The starting design is an antibody Fv whose heavy and light chains do not settle into any reliable position on the target, a pectinesterase inhibitor domain-containing protein from Lupinus. Nothing here has been made or tested: all structures and binding effects are computed. Residues are numbered sequentially along each chain, not by an antibody scheme.

Target sequence: MAKQLCQDTRKPELCHKIIQGGKVDSDTEANVTSEVASFMALRASACMSKISTRKDLASGALNSCMLSYEKAIIALNLSYNNFETSPKNANQSLIKAEYHVRSCSASLGNKNDFPLVLKANKQMQGMTKATRYVAKKQSH

Starting design: VH: QVQLVQSGSEVKKPGASVTVSCKASGYDFTKYFIHWVRQAPGQGLEWIGWITIGFGLTNYGQKFEDRVSMTRETSISTAYMELRSLRSDDTAVYYCLTPLFPFYPDPEYWGQGTLVTVSS VL: DIQMTQSPSTLSASVGDRVTITCRASQTISSALAWYQQKPGKAPNILIYKASTLKNGVPARFSGGGSGTEFTLTISGLQPDDFATYYCQQYYNLRPTFGQGTKVEIK

Do heavy-chain I53S and F55I make the binder stick better?

Result: No, predicted binding worsens. Both mutations shrink CDR-H2 side chains, but the binder still has no dependable placement, so contacts cannot explain the decline.

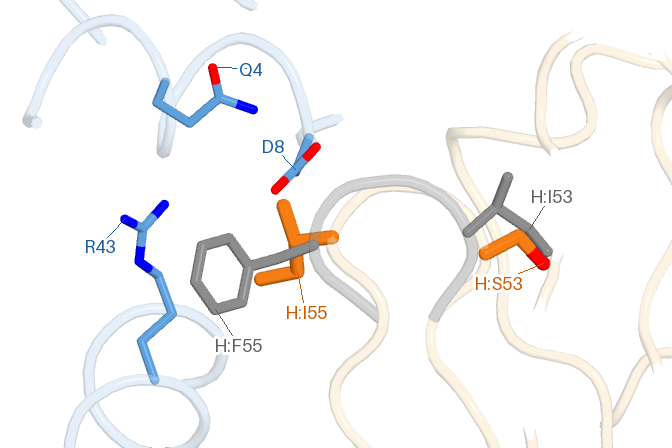
Heavy-chain I53S and F55I appear near target Q4, D8 and R43, with the old binder overlaid on the new pose, old side chains gray, new ones orange and target residues blue. These views use one predicted model apiece and draw its polar contacts as dashes; the description keeps to bonds found in a majority of the models.

Does a variant with heavy-chain L100R and light-chain L94T bind more tightly than the starting design?

Result: Yes, it is predicted to bind more tightly. A defined pose emerges. In CDR-H3, R100 forms a salt bridge with target E35 and a hydrogen bond to the backbone of target D8, neither possible for a leucine side chain. In CDR-L3, T94 rests against target L78. Both mutations carry forward.

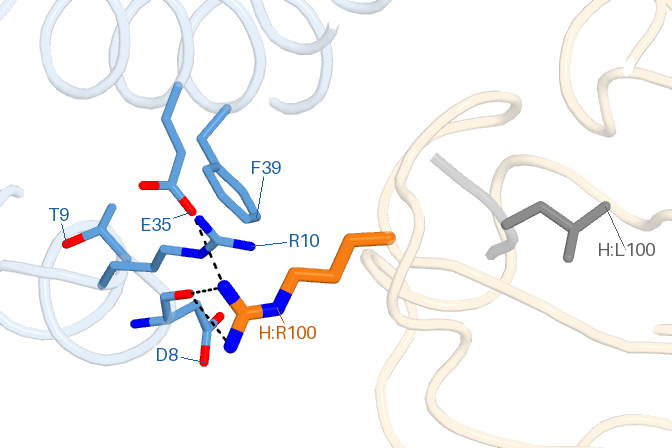
Heavy-chain L100R is shown with target D8, R10 and E35, the old binder overlaid on the new pose.

How would binding shift with heavy-chain I53P and G54Y?

Result: It would likely weaken. I53 grazes target E70, and the backbone of G54 hydrogen-bonds to it. After mutation the pose becomes uncertain, perhaps because this stretch of CDR-H2 cannot accommodate the added ring.

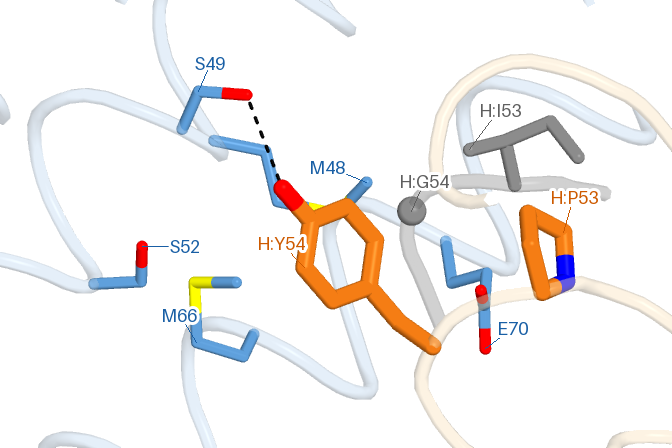
Heavy-chain I53P and G54Y are shown with target S52, M66 and E70.

Could heavy-chain G54L and Y104I cost the binder some grip?

Result: Yes, the predicted grip loosens. Besides G54's bond to target E70, the step disturbs CDR-H3 Y104, which lies against target R10 and Y80 and hydrogen-bonds to R10. Isoleucine has neither ring nor hydroxyl. No reliable pose remains, and either mutation could be responsible.

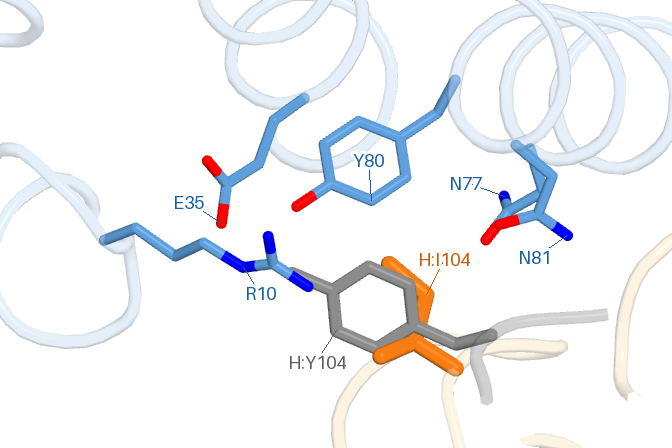
Heavy-chain Y104I is shown with target R10, N77 and Y80.

Would a variant with heavy-chain I53P and P102N outcompete the best design so far?

Result: Yes, the prediction says it would. P53 brushes target E70 much as isoleucine does. In CDR-H3, P102 leans on target N77, while N102 only skims I73 and N77. These light contacts do not explain the gain; moving a proline may instead help the loops' shapes. Both mutations stay.

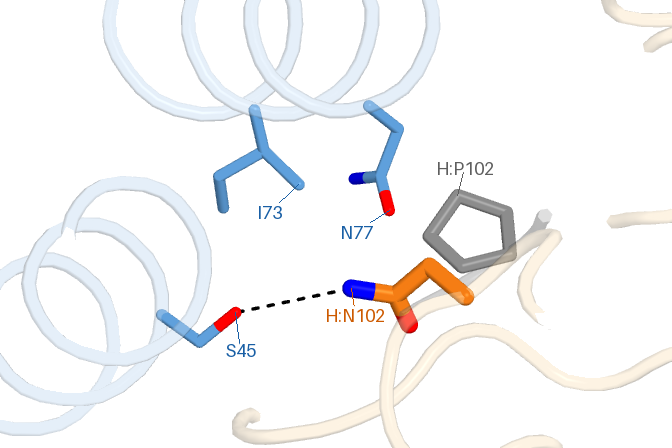
Heavy-chain P102N is shown with target S45, I73 and N77, the old binder overlaid on the new pose.

Do heavy-chain K31S and G54Y help the binder stick?

Result: No, predicted binding becomes much worse. K31 in CDR-H1 has no lasting contact to lose, whereas G54 bonds to target E70. The pose again becomes unreliable, as with each earlier attempt to put a large residue at 54 beside F55.

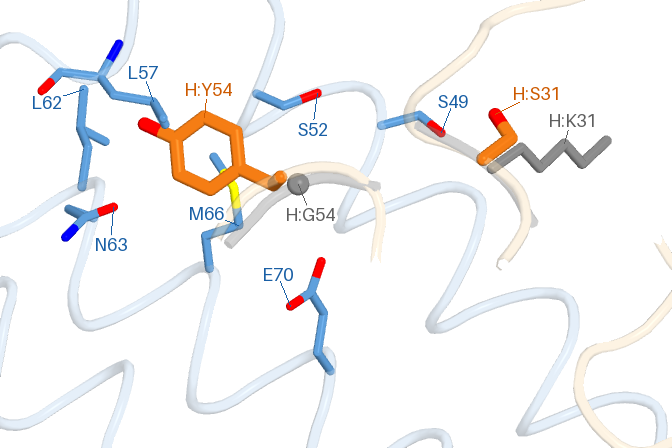
Heavy-chain K31S and G54Y are shown with target S49, N63 and E70, the variant overlaid on the earlier pose.

Does a variant with heavy-chain L57E and Y104I plus light-chain T94L bind more tightly than the best design so far?

Result: No, far less tightly in the model. The step puts a charge where CDR-H2 L57 grazes hydrophobic target L67 and I74, removes the ring that Y104 sets against target Y80, and reverts T94 beside target L78. The binder loses its defined position, with no single mutation clearly to blame.

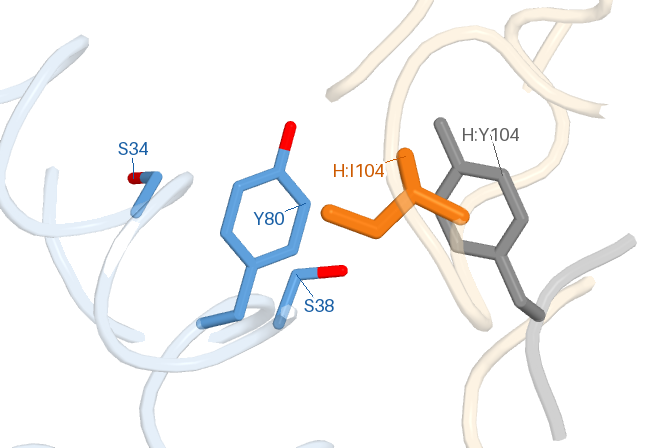
Heavy-chain Y104I is shown with target S34, S38 and Y80.

How would binding shift if the binder took on heavy-chain G54Y and F55S?

Result: It would probably strengthen. Y54 lies against target N63 and M66 and hydrogen-bonds to N63, taking over a patch that F55 partly covered. S55 keeps contact with target L67 and adds a side-chain hydrogen bond to E70, while both backbones still bond to E70. Although heavy-chain F101 leaves target S38, the pair is kept. Tyrosine at 54 seems to need a small neighbor.

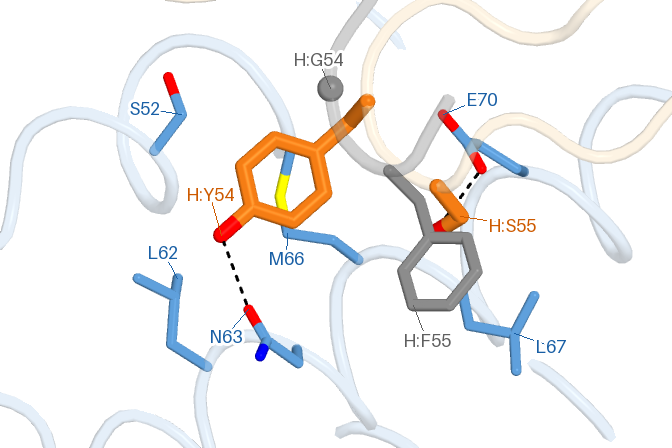
Heavy-chain G54Y and F55S are shown with target N63, M66, L67 and E70.

Could heavy-chain Y54L, S55F and N102G loosen the binder's hold?

Result: Yes, the modelled hold loosens. The pose shifts: L54 moves to target L42, S45 and A46, abandoning N63 and E70. F55 covers target M66, L67 and E70 but lacks serine's hydroxyl. G102 preserves the backbone bond to target N77. New packing elsewhere apparently fails to offset the lost hydrogen bonds, including those from heavy-chain D28 to target S49 and heavy-chain K31 to target S45.

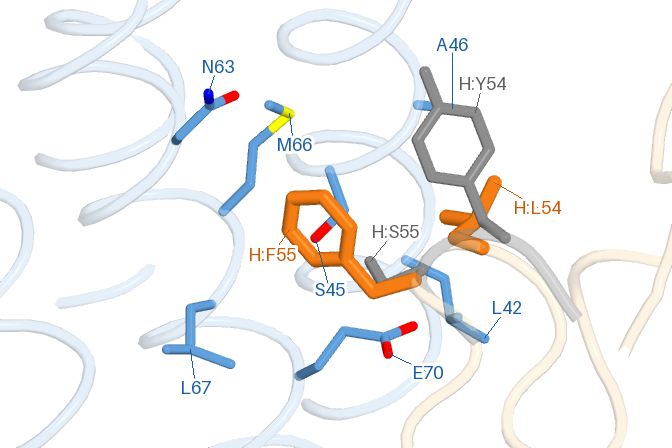
Heavy-chain Y54L and S55F are shown with target L42, N63 and E70, the old binder overlaid on the new pose.

Would heavy-chain K31S with light-chain Y92L and P96G outcompete the best design so far?

Result: Yes, plausibly it would. S31 retains lysine's backbone bond to target S45 and nestles against that helix, its short polar side chain bonding to the backbone of S45 and S49. In CDR-L3, L92 trades tyrosine's contact with target N82 for packing and a backbone bond at N81, which light-chain A32 now touches too. Position 96 makes no steady contact either way. All three carry forward.

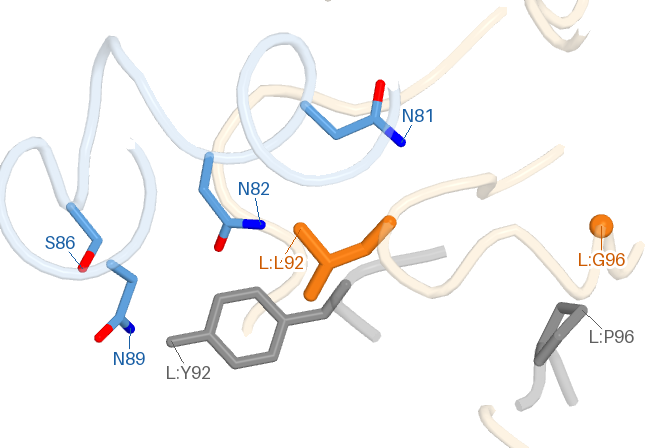
Light-chain Y92L and P96G are shown with target N81 and N82.

Do heavy-chain Y32D and Y104N with light-chain S30T improve binding?

Result: No, binding is predicted to fall sharply. In CDR-H1, D32 only brushes target S45, where tyrosine sits firmly. N104 meets target L42 in place of tyrosine's light contacts with S38, N77 and Y80. In CDR-L1, T30 still touches target T85, but its hydrogen bond moves to the N81 backbone. Heavy-chain F101 loses target L42, and N102 loses S45 and I73, suggesting that the removed rings help support CDR-H3.

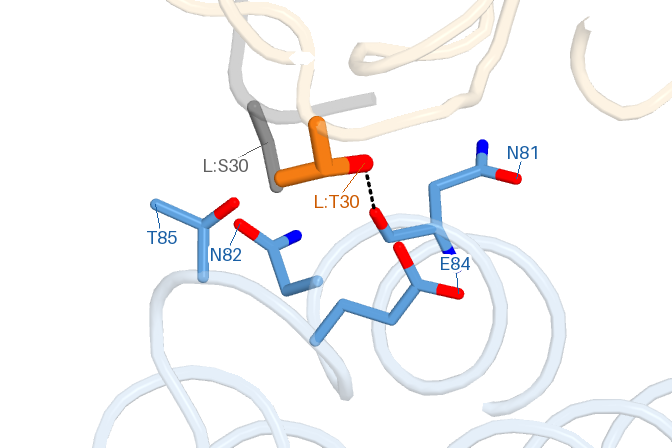
Light-chain S30T is shown with target N81 and T85.

Does a variant with heavy-chain T30R and E108N plus light-chain L92M bind more tightly than the best design so far?

Result: Yes, more tightly by prediction. In CDR-H1, R30 keeps threonine's hydrogen bond to target S52, and its longer side chain also lies along S52 and bonds to its backbone. In CDR-H3, N108 grazes target L5, whereas glutamate has no stable contact. M92 retains the backbone bond to target N81 without leucine's packing, and light-chain Y91 gains contact with target Y80. All three are kept, their separate contributions unresolved.

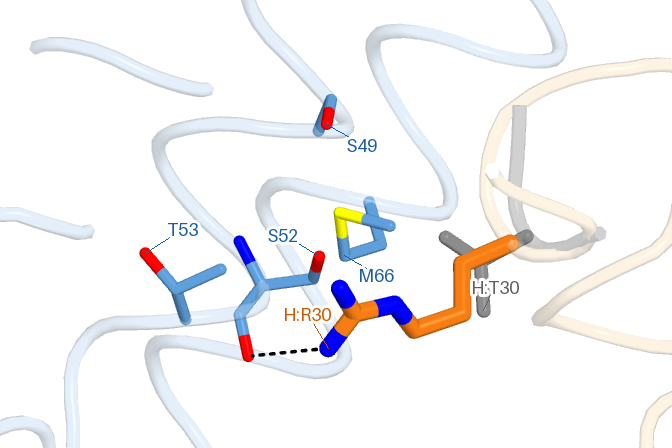
Heavy-chain T30R is shown with target S49, S52 and T53.

How would binding respond to heavy-chain Y27F and D28N?

Result: It would likely weaken greatly. These CDR-H1 changes look mild: F27 still touches target M1, and N28 stays against target S49, now bonding to its backbone and to S52. However, heavy-chain R30 loses a bond to target S52, S31 loses one to the S45 backbone, and S55 leaves L67. N28 may compete with R30 and unsettle the loop.

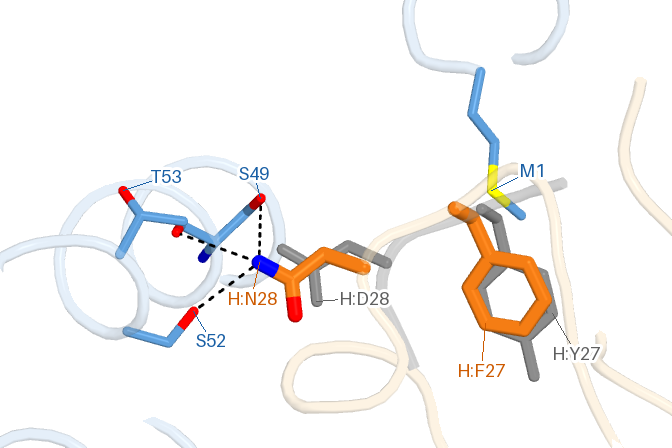
Heavy-chain Y27F and D28N are shown with target M1, S49 and S52.

Could heavy-chain S55Y and light-chain M92N cost the binder some grip?

Result: Yes, the computed grip loosens severely. Y55 keeps target L67 and the backbone bond to E70 but loses serine's side-chain bond, and may crowd Y54. N92 preserves the backbone bond to target N81. Farther away, heavy-chain R100 comes off target L5 and F101 off T9.

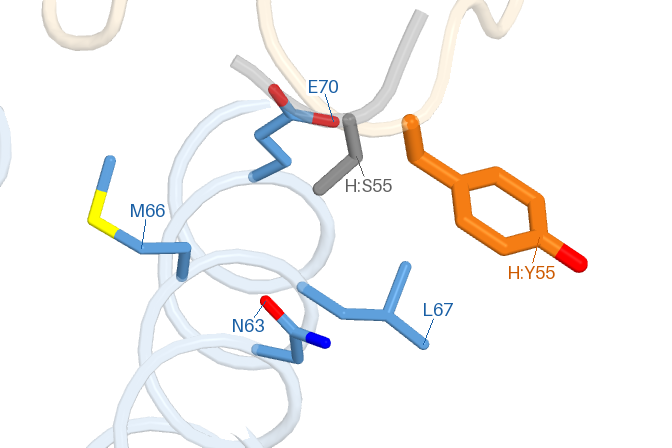
Heavy-chain S55Y is shown with target N63, L67 and E70.

Would a variant with heavy-chain F103N and light-chain Y49W outcompete the best design so far?

Result: No, it is predicted to lose. In CDR-H3, F103 spans target S38, A41, N77 and Y80, whereas N103 offers only a hydrogen bond to S38, probably poor compensation for a buried ring. Framework W49 meets target Y80 as tyrosine does. The light chain gains contacts at target N81, but heavy-chain Y27, Y32 and F101 lose target M1, S45 and T9, respectively.

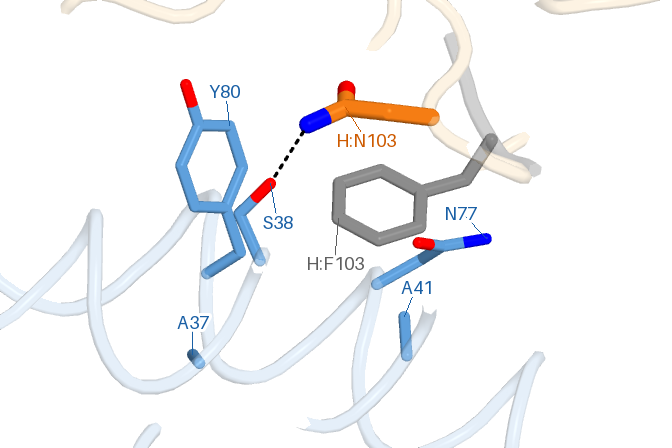
Heavy-chain F103N is shown with target S38, A41, N77 and Y80.

The best design overall combines heavy-chain T30R, K31S, I53P, G54Y, F55S, L100R, P102N and E108N with light-chain Y92M, L94T and P96G. It has a confidently modelled interface and is predicted to bind far better than the start.

Final design: VH: QVQLVQSGSEVKKPGASVTVSCKASGYDFRSYFIHWVRQAPGQGLEWIGWITPYSGLTNYGQKFEDRVSMTRETSISTAYMELRSLRSDDTAVYYCLTPRFNFYPDPNYWGQGTLVTVSS VL: DIQMTQSPSTLSASVGDRVTITCRASQTISSALAWYQQKPGKAPNILIYKASTLKNGVPARFSGGGSGTEFTLTISGLQPDDFATYYCQQYMNTRGTFGQGTKVEIK

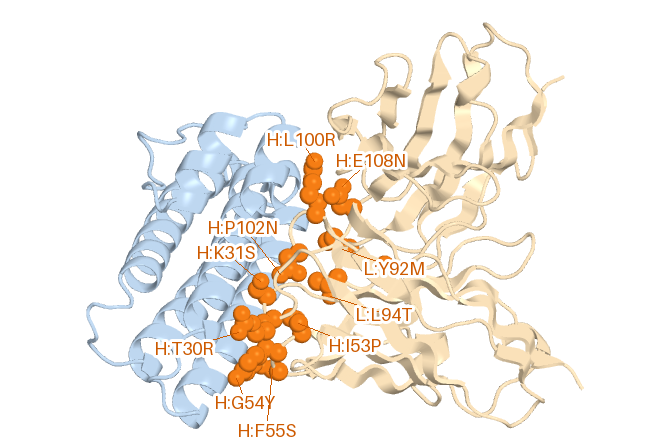
The final complex is shown with the target pale blue, the binder pale orange and side chains that differ from the start as orange spheres.

What does this target want from a binder?

The predictions favor aromatic side chains against its helices, surrounded by well-placed hydrogen bonds. On the heavy chain, that means phenylalanines at 101 and 103 covering target S38, F39, A41, L42 and Y80, with arginine at 100 reaching the D8 backbone. Target S45, S49 and S52 suit polar partners: heavy-chain D28, R30, S31 and N102. Near target N63 and E70, tyrosine at heavy-chain 54 fares best beside a small hydroxyl-bearing residue at 55, with hydrophobic L57 against target L67.

On the light chain, the predictions favor Y49 and Y91 against target Y80, backbone bonds from 91 and 92 to target N81, and threonine at 94 beside target L78.

They disfavor bulky residues at both heavy-chain 54 and 55, removing the rings at heavy-chain 32, 103 or 104, and even conservative changes at heavy-chain 27 and 28. Every step changes several residues, so these preferences are inferred from combinations.